Tracing substitutions in a nanobody against a Streptomyces PknH-like protein

The target is a PknH-like extracellular domain-containing protein from Streptomyces: MRWRPISDPVTQPLDQDFGLNECVSVPGALVWQQQGFISARQTPAVQDTLSFPDEASARAAYRGVVDAMKGCAVKSRALQKQYGLLQDAEVRRTADISDTANGSAWMRSWNGVQGFSAPGDQTNHVYAVRHGRVLALLHFDEWAAKAAPSYDLRGDAAVLRTLGAQLAG

The starting nanobody, numbered sequentially like the target, is: QVQLVESGGGLVQPGRSLRLSCAASGYSVSSAFMAWYRQAPGKQRELVASILRHGATYYADSVKGRFTISRDNGKNTVYLQMNSLKPEDTAVYYCNVPNSPYWGQGTQVTVSS

The predicted pose of the binder on its target:
Amino acid sequence: MRWRPISDPVTQPLDQDFGLNECVSVPGALVWQQQGFISARQTPAVQDTLSFPDEASARAAYRGVVDAMKGCAVKSRALQKQYGLLQDAEVRRTADISDTANGSAWMRSWNGVQGFSAPGDQTNHVYAVRHGRVLALLHFDEWAAKAAPSYDLRGDAAVLRTLGAQLAG
Amino acid sequence: QVQLVESGGGLVQPGRSLRLSCAASGYSVSSAFMAWYRQAPGKQRELVASILRHGATYYADSVKGRFTISRDNGKNTVYLQMNSLKPEDTAVYYCNVPNSPYWGQGTQVTVSS
């Protein structure tokens, strides 16, 4: 990955559900590790790594993330409506893998901050990879620059494989 | 109902200081970190500073040594202390909670004689 770390990993016990975003809450993890990164476009990125009691629990958590993301566009648009914003949130699954690890990638998009804060198209990128009893969630935001290309989604499967290899050891 | 409210901007002379506040409400930020961005007229939005949940920080090169990001326990508020302000710091400053479609409305900082 082209990101560089901006923090050491920090590990702690987890005694409650892990909240990723407005759509996804992950129950059942015992240990949580977080590390921050800076992207090539100077956006902060976060990797959250969750350890579960066993592989079955991690598999269930991964399936729960995938299922929650299926309803995420509707949920995000409902929040936009609640706050009187343009209801333009979208979610697209951009990659998946199932060879040596389970993994999925999504892109979320909106331009609902128009008139309230920084205008322009914005995306949020989420990667979820499970290996054994560990689930890693990598996430960050990007926005379009007038003269710069969009974030390249064609690399999403490679990001999943890189995360999977890291979890495998 | 997540809300982010920035405040503390204004017009100041070069070399002076300002402290910006970002009050968050209706949201537990257990999985995210907070960031300050700025956007000057005709320029792209750029990251200024970020703070991880456990206090690790990052600063853009243009503000290192002059700006400090911090968090107040119990107020669910993040601050940006801006010292030794320069005309090139003039911008609208925004706070953001990653992984949400919401940003604050921004606070204007203008540095000029």
């Amino acid at each position: 990955m082209r990101w560089r770390p901006i923090s050491d990993p920090v590990t702690q016990p987890l005694d409650q559900d892990f909240g990723l975003n407005e759509c996804v809450s992950v129950p059942g993890a015992l240990v949580w590790q977080q590390q921050g990164f800076i992207s090539a476009r100077q956006t902060p990125a976060v990797q959250d790594t969750l350890s579960f009691p066993d592989e079955a629990s991690a598999r269930a958590a991964y399936r729960g993330v995938v299922d929650a993301m299926k309803g995420c566009a509707v949920k995000s648009r409902a929040l936009q409506k609640q706050y009187g914003l343009l209801q333009d949130a979208e979610v697209r699954r951009t990659a998946d893998i199932s060879d040596t690890a389970n993994g999925s990638a999504w892109m979320r998009s909106w331009n609902g901050v128009q008139g309230f804060s920084a205008p322009g198209d914005q995306t949020n990128h989420v990667y979820a990879v499970r290996h054994g009893r560990v689930l890693a969630l990598l996430h960050f935001d990007e926005w379009a620059a007038k003269a710069a290309p969009s974030y390249d989604l064609r690399g999403d499967a490679a990001v999943l494989r890189t995360l999977g290899a890291q979890l495998a050891g | 109902q997540v809300q982010l409210v920035e405040s503390g901007g204004g017009l100041v002379q070069p070399g002076r200081s300002l402290r910006l506040s970002c009050a968050a409400s209706g949201y537990s930020v257990s999985s995210a970190f907070m960031a300050w961005y700025r956007q000057a007229p005709g320029k792209q939005r750029e990251l200024v500073a970020s703070i991880l949940r456990h206090g690790a920080t990052y600063y853009a090169d243009s503000v290192k040594g002059r700006f400090t990001i911090s968090r107040d326990n119990g107020k669910n508020t993040v601050y940006l202390q801006m010292n030794s302000l320069k005309p090139e710091d003039t911008a609208v400053y925004y706070c953001n909670v990653p992984n949400s479609p919401y940003w604050g409305q921004g606070t204007q900082v203008t540095v000029s004689s």

Nothing here is measured in a laboratory: every structure and every effect on binding is a computed prediction.

The first candidate changes the binder's Phe33 to Tyr in CDR1, where the phenyl ring rests on the target's Pro44, Ala45 and Val46. In the prediction, the substitution seems to make little difference. Tyrosine keeps Pro44 and Val46, loses Ala45 and forms no hydrogen bond with the target, suggesting that the ring is what matters here. The starting design remains the reference, the design that each new candidate is built on and compared with.

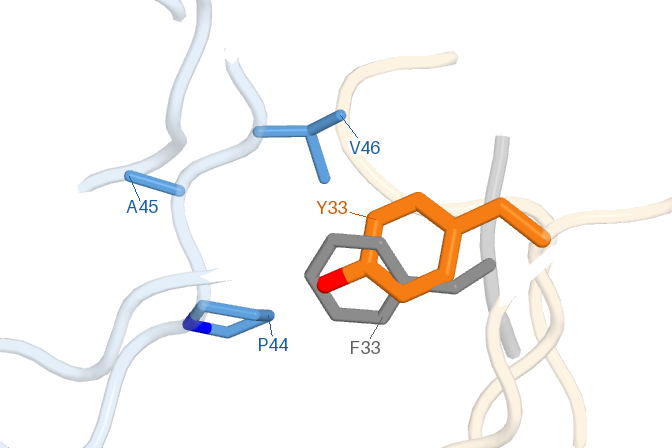
Phe33 to Tyr beside Pro44, Ala45 and Val46, with the old side chain gray, the new one orange and target residues blue. Throughout, dashed lines are the polar contacts of just the one model drawn; a bond that most other predictions lack is treated as absent in the text.

Next comes Tyr58 to Glu in CDR2. The tyrosine lies against the target's Ile6 and Ile38 and hydrogen bonds to Gln42. Predicted binding by this variant trails that of the reference by a wide margin. The complex cannot be modelled with confidence, so its contacts are unknown, but a charged carboxylate is probably a poor replacement for a ring covering hydrophobic side chains. Tyr58 stays.

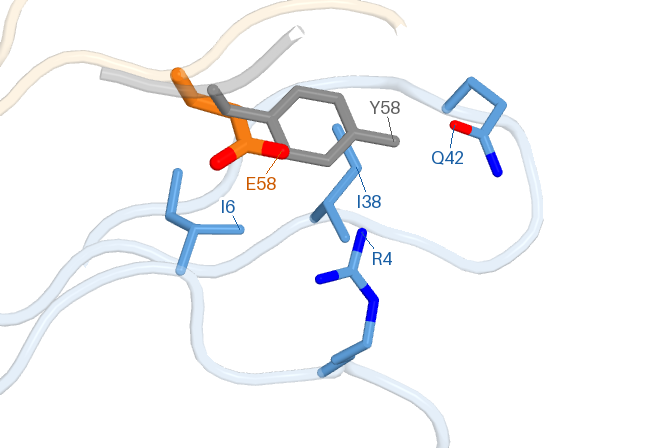
Tyr58 to Glu, with the target's Arg4, Ile6, Ile38 and Gln42.

Also in CDR2, Arg53 to Ala shortens a side chain that leans on the target's Trp32. This substitution increases the binder's predicted affinity. Alanine still touches Trp32, and its backbone now hydrogen bonds to the target's Gln34. A small residue may let the loop settle closer while avoiding the cost of immobilizing a long, flexible chain. This candidate becomes the reference.

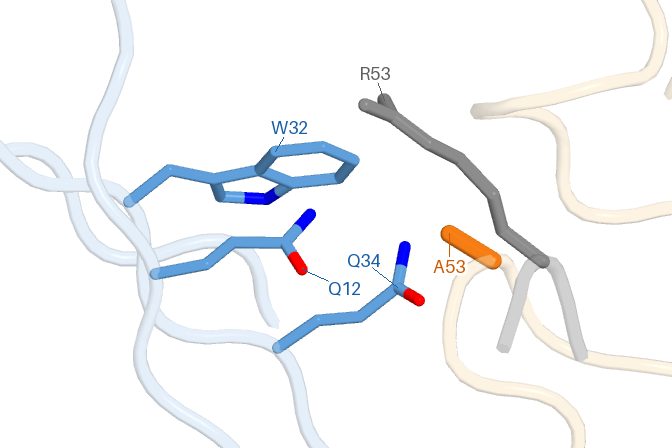
Arg53 to Ala, with the target's Gln12, Trp32 and Gln34.

The following candidate combines Phe33 to Tyr with Asn99 to Met in CDR3. Phe33 sits on the target's Pro44 and Val46, while Asn99 hydrogen bonds to the target's Asn124 and His139 and, through its backbone, to Arg108 and Asp141. With this pair, modelled binding worsens. Tyr33 keeps the same partners, but Met99 loses the hydrogen bonds and only grazes the target around Leu20, Asn21 and Arg108. Since Tyr33 alone is neutral in the earlier background, the likely cause is methionine, which lacks the amide this polar site appears to need. Neither substitution is kept.

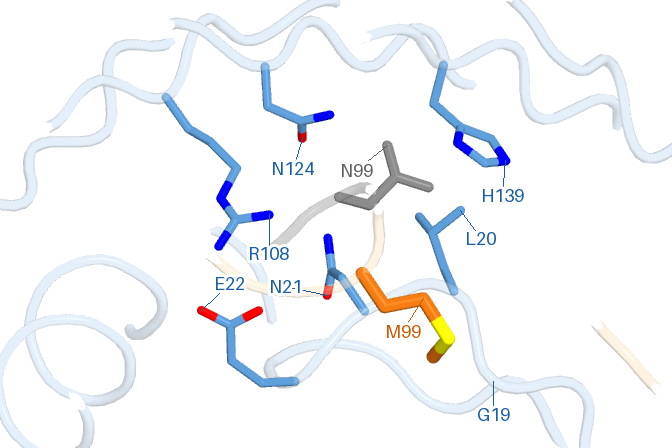
Asn99 to Met, with target residues including Leu20, Asn21, Arg108, Asn124 and His139.

One position along, Ser100 to Asp replaces a residue that only brushes the target's Glu22, Arg108 and Trp110. Judged against the reference, the variant's predicted hold is neither firmer nor looser. Aspartate meets the target's Asn21 and hydrogen bonds to the backbone of Glu22, but it also sits near that residue's negative charge. Attraction and repulsion may cancel, and the reference is unchanged.

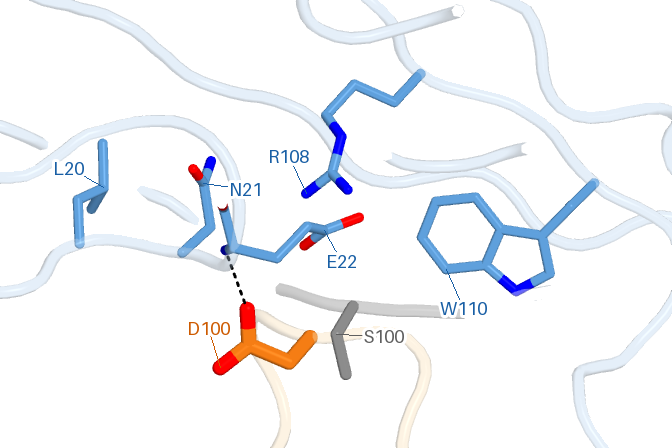
Ser100 to Asp, with the target's Leu20, Asn21, Glu22, Arg108 and Trp110.

Another candidate pairs Ser31 to Arg in CDR1 with Leu52 to Gly in CDR2. Ser31 touches the target's Trp32, and Leu52 covers its Gly36. Together the substitutions seem to do little to computed binding. Arginine keeps Trp32 and reaches the target's Gln16, whereas glycine gives up Gly36 and scarcely meets Gln34. A gain could be masking a loss, or both could be neutral. The pair is set aside.

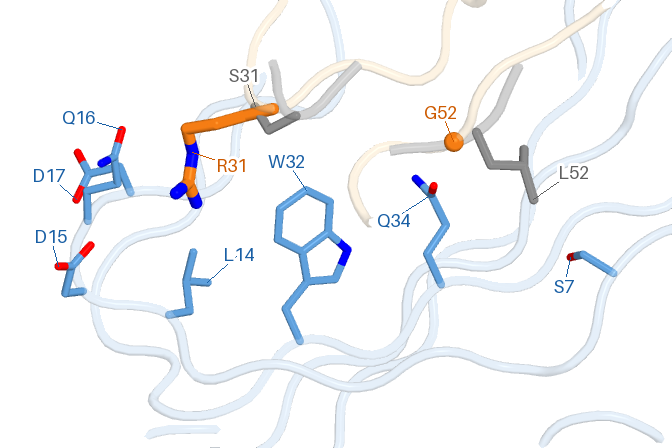
Ser31 to Arg and Leu52 to Gly, with target residues including Gln16, Trp32 and Gln34.

Ser100 to Thr adds a methyl group to the CDR3 serine that skims the target's Glu22, Arg108 and Trp110. Predicted binding by this variant surpasses that of the reference. The contacts do not readily explain why: threonine lies only loosely against the target's Asn21, Glu22 and Arg108, although the binder's Gln1 now rests on the target's Tyr83. The branched side chain may steady the loop. Thr100 joins Ala53 in the new reference.

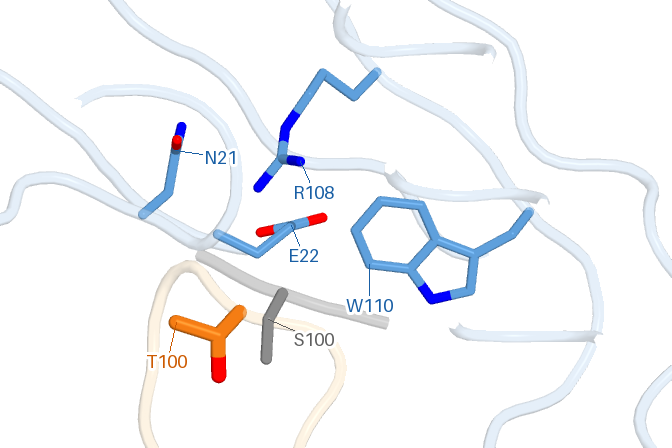
Ser100 to Thr, with the target's Asn21, Glu22, Arg108 and Trp110.

His54 to Ser in CDR2 is then tried with Pro101 to Phe in CDR3. The histidine contacts the target's Val10, and the proline its Glu22. These substitutions leave the binder's expected affinity about where it was. Serine still reaches Val10, and phenylalanine spreads across Glu22, Ser76, Leu79, Tyr83 and Trp110 of the target. There is apparently room for a large side chain at 101, though the extra contact brings no net gain in this pairing. Neither is carried forward.

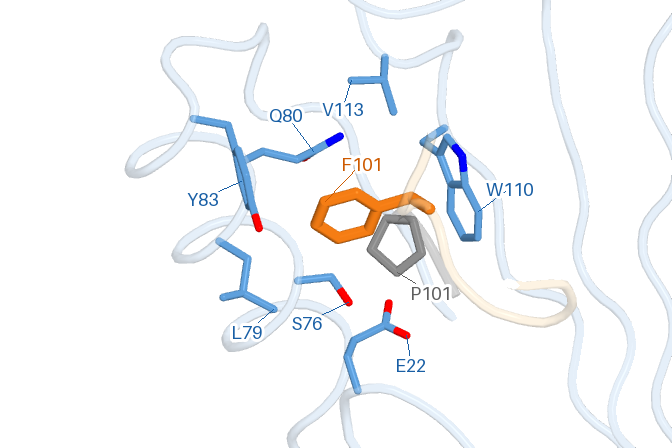
Pro101 to Phe, with target residues including Glu22, Ser76, Leu79, Tyr83 and Trp110.

The next candidate joins Tyr58 to Glu with Pro101 to Tyr. In the reference, Tyr58 engages the target's Ile6, Ile38 and Gln42, and Pro101 touches its Glu22. Here, predicted binding weakens. Glu58 stays beside the isoleucines but loses the hydrogen bond to Gln42. Tyr101 lies against the target's Glu22 and Trp110 and hydrogen bonds to Ser76 and Gln114. Glu58 is the likelier culprit, given its result alone, and the effect of Tyr101 remains unresolved. The reference stands.

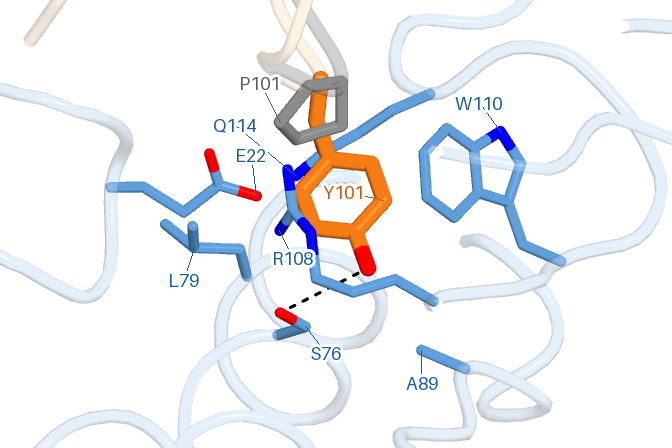
Pro101 to Tyr, with target residues including Glu22, Ser76, Trp110 and Gln114.

Asn99 to Gln lengthens the CDR3 side chain by one carbon while preserving its amide. At this stage Asn99 hydrogen bonds to the target's Leu20 backbone as well as Arg108, Asn124, His139 and Asp141. Compared with the reference, the variant's modelled grip is looser. Glutamine still presses against His139, but all those hydrogen bonds disappear. Taken with the methionine candidate, this suggests that the site needs both an amide and the short reach of asparagine. Asn99 is retained.

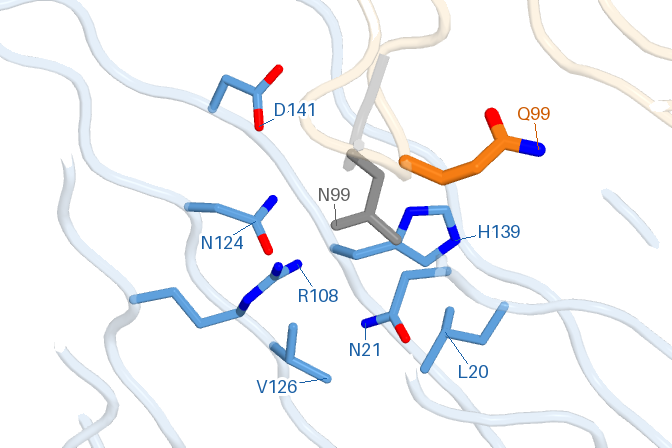
Asn99 to Gln, with target residues including Leu20, Arg108, Asn124, His139 and Asp141.

Further along CDR3, Tyr102 to His alters a ring that rests on the target's Leu79. The substitution seems to hurt predicted binding. Histidine still meets Leu79, while the binder's Gln1 loses touch with the target's Tyr83. A smaller, more polar ring may cover this helical surface less well, although the contacts offer little evidence. Tyr102 stays.

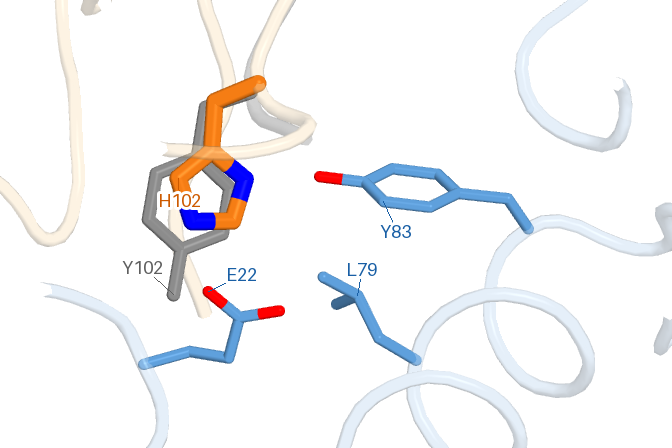
Tyr102 to His, with the target's Glu22, Leu79 and Tyr83.

Back in CDR2, Ala53 to Ser adds a hydroxyl to the residue that touches the target's Trp32 and bonds through its backbone to Gln34. Computed binding by this variant resembles that of the reference. Serine preserves both interactions and adds a side-chain hydrogen bond to Gln34, which may only repay the cost of taking the hydroxyl out of water. Either small residue appears to fit, and Ala53 is kept.

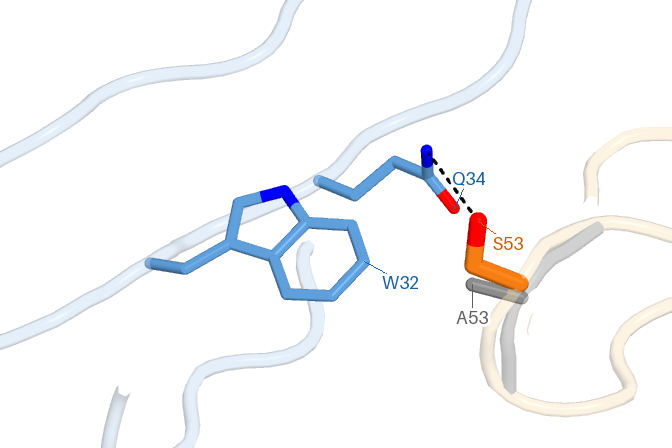
Ala53 to Ser, with the target's Trp32 and Gln34.

Thr100 to Pro replaces the CDR3 residue lying lightly against the target's Asn21, Glu22 and Arg108. This substitution decreases the binder's predicted affinity. Proline nestles against the target's Glu22 and Trp110, but the binder's Pro101 loses Glu22, and its framework residues Arg45 and Leu47 lose the target's Ala118 and Pro44, respectively. Consecutive prolines may force a loop shape that shifts the whole nanobody. Thr100 remains.

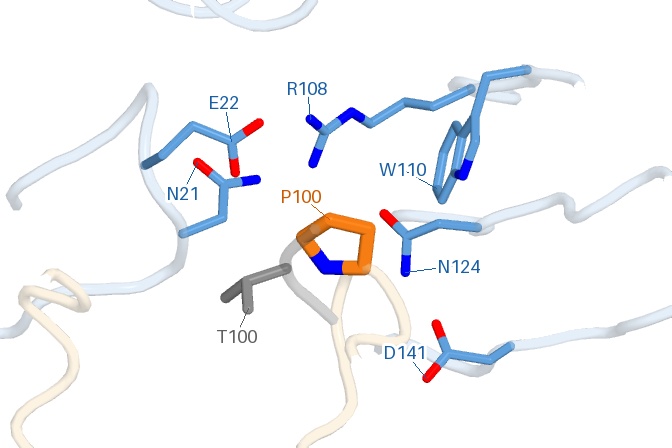
Thr100 to Pro, with target residues including Asn21, Glu22, Arg108 and Trp110.

Leu52 to Asn puts a polar side chain of similar size where the CDR2 leucine covers the target's Gly36. The consequence in the model is much weaker binding. Asparagine leaves Gly36 and makes only glancing contact with the target's Ser7, Val10 and Gln34. Because glycine is tolerated here alongside Arg31, lost packing may not be the whole explanation; an amide without a hydrogen-bond partner could carry its own penalty. Leu52 is kept.

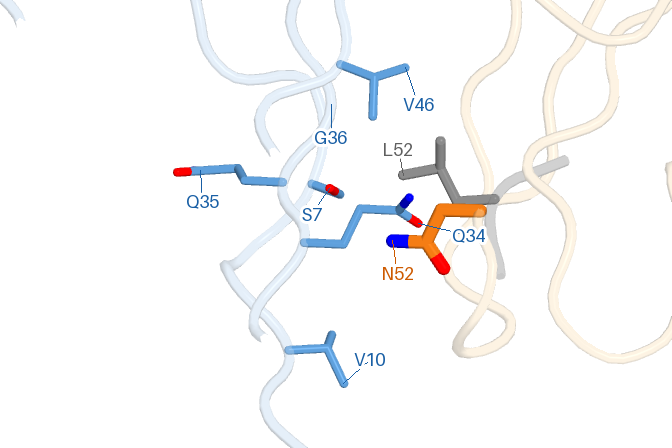
Leu52 to Asn, with target residues including Ser7, Val10, Gln34 and Gly36.

Ser31 to Arg now appears together with Pro101 to Leu. The CDR1 serine is in faint contact with the target's Trp32, and the CDR3 proline rests on its Glu22. Judged against the reference, this variant's predicted hold is firmer. Arginine hydrogen bonds to the target's Gln12. Leucine fits against the target's Glu22, Ser76 and Trp110, and its backbone, which unlike proline's can donate a hydrogen bond, now bonds to Glu22. Either substitution could contribute, since neither is tested alone. Both are carried forward.

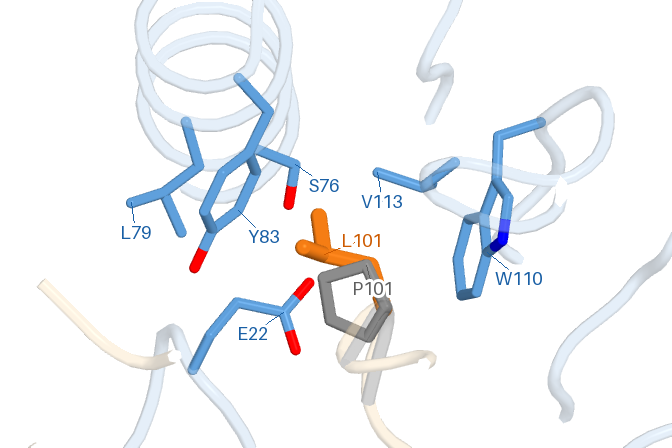
Pro101 to Leu, with target residues including Glu22, Ser76, Leu79 and Trp110.

That candidate is the best overall. It carries Arg31, Ala53, Thr100 and Leu101, has a confidently modelled interface, and is predicted to bind far better than the starting design.

Its sequence is: QVQLVESGGGLVQPGRSLRLSCAASGYSVSRAFMAWYRQAPGKQRELVASILAHGATYYADSVKGRFTISRDNGKNTVYLQMNSLKPEDTAVYYCNVPNTLYWGQGTQVTVSS

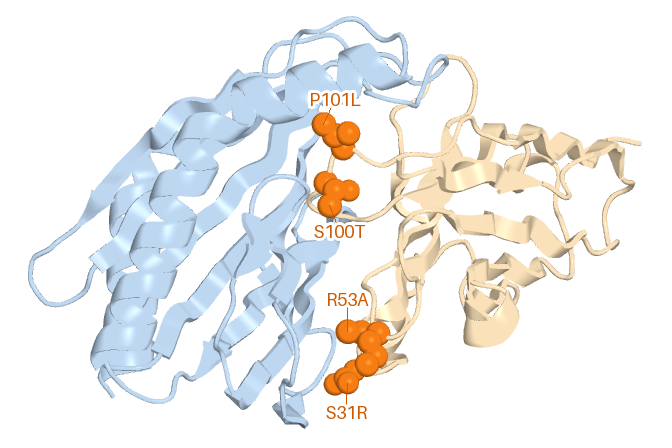
The final complex, with the target pale blue, the binder pale orange and the side chains that differ from the start as orange spheres.

For this target, the predictions favor a binder that keeps Asn99 in the polar site around the target's Asn124 and His139, and Tyr58 across its Ile6, Ile38 and Gln42. They also favor leucine at 52 over the target's Gly36, tyrosine at 102, and an aromatic ring at 33 on the target's Pro44 and Val46. The framework residues Tyr37, Arg45 and Trp103 contact the target's Trp143 in both the starting and final models, though their importance is untested.

Around that core, the predictions prefer a small residue at binder position 53, threonine at 100, and Arg31 together with Leu101. They argue against a longer side chain at 99, glutamate at 58, asparagine at 52, proline at 100 and histidine at 102.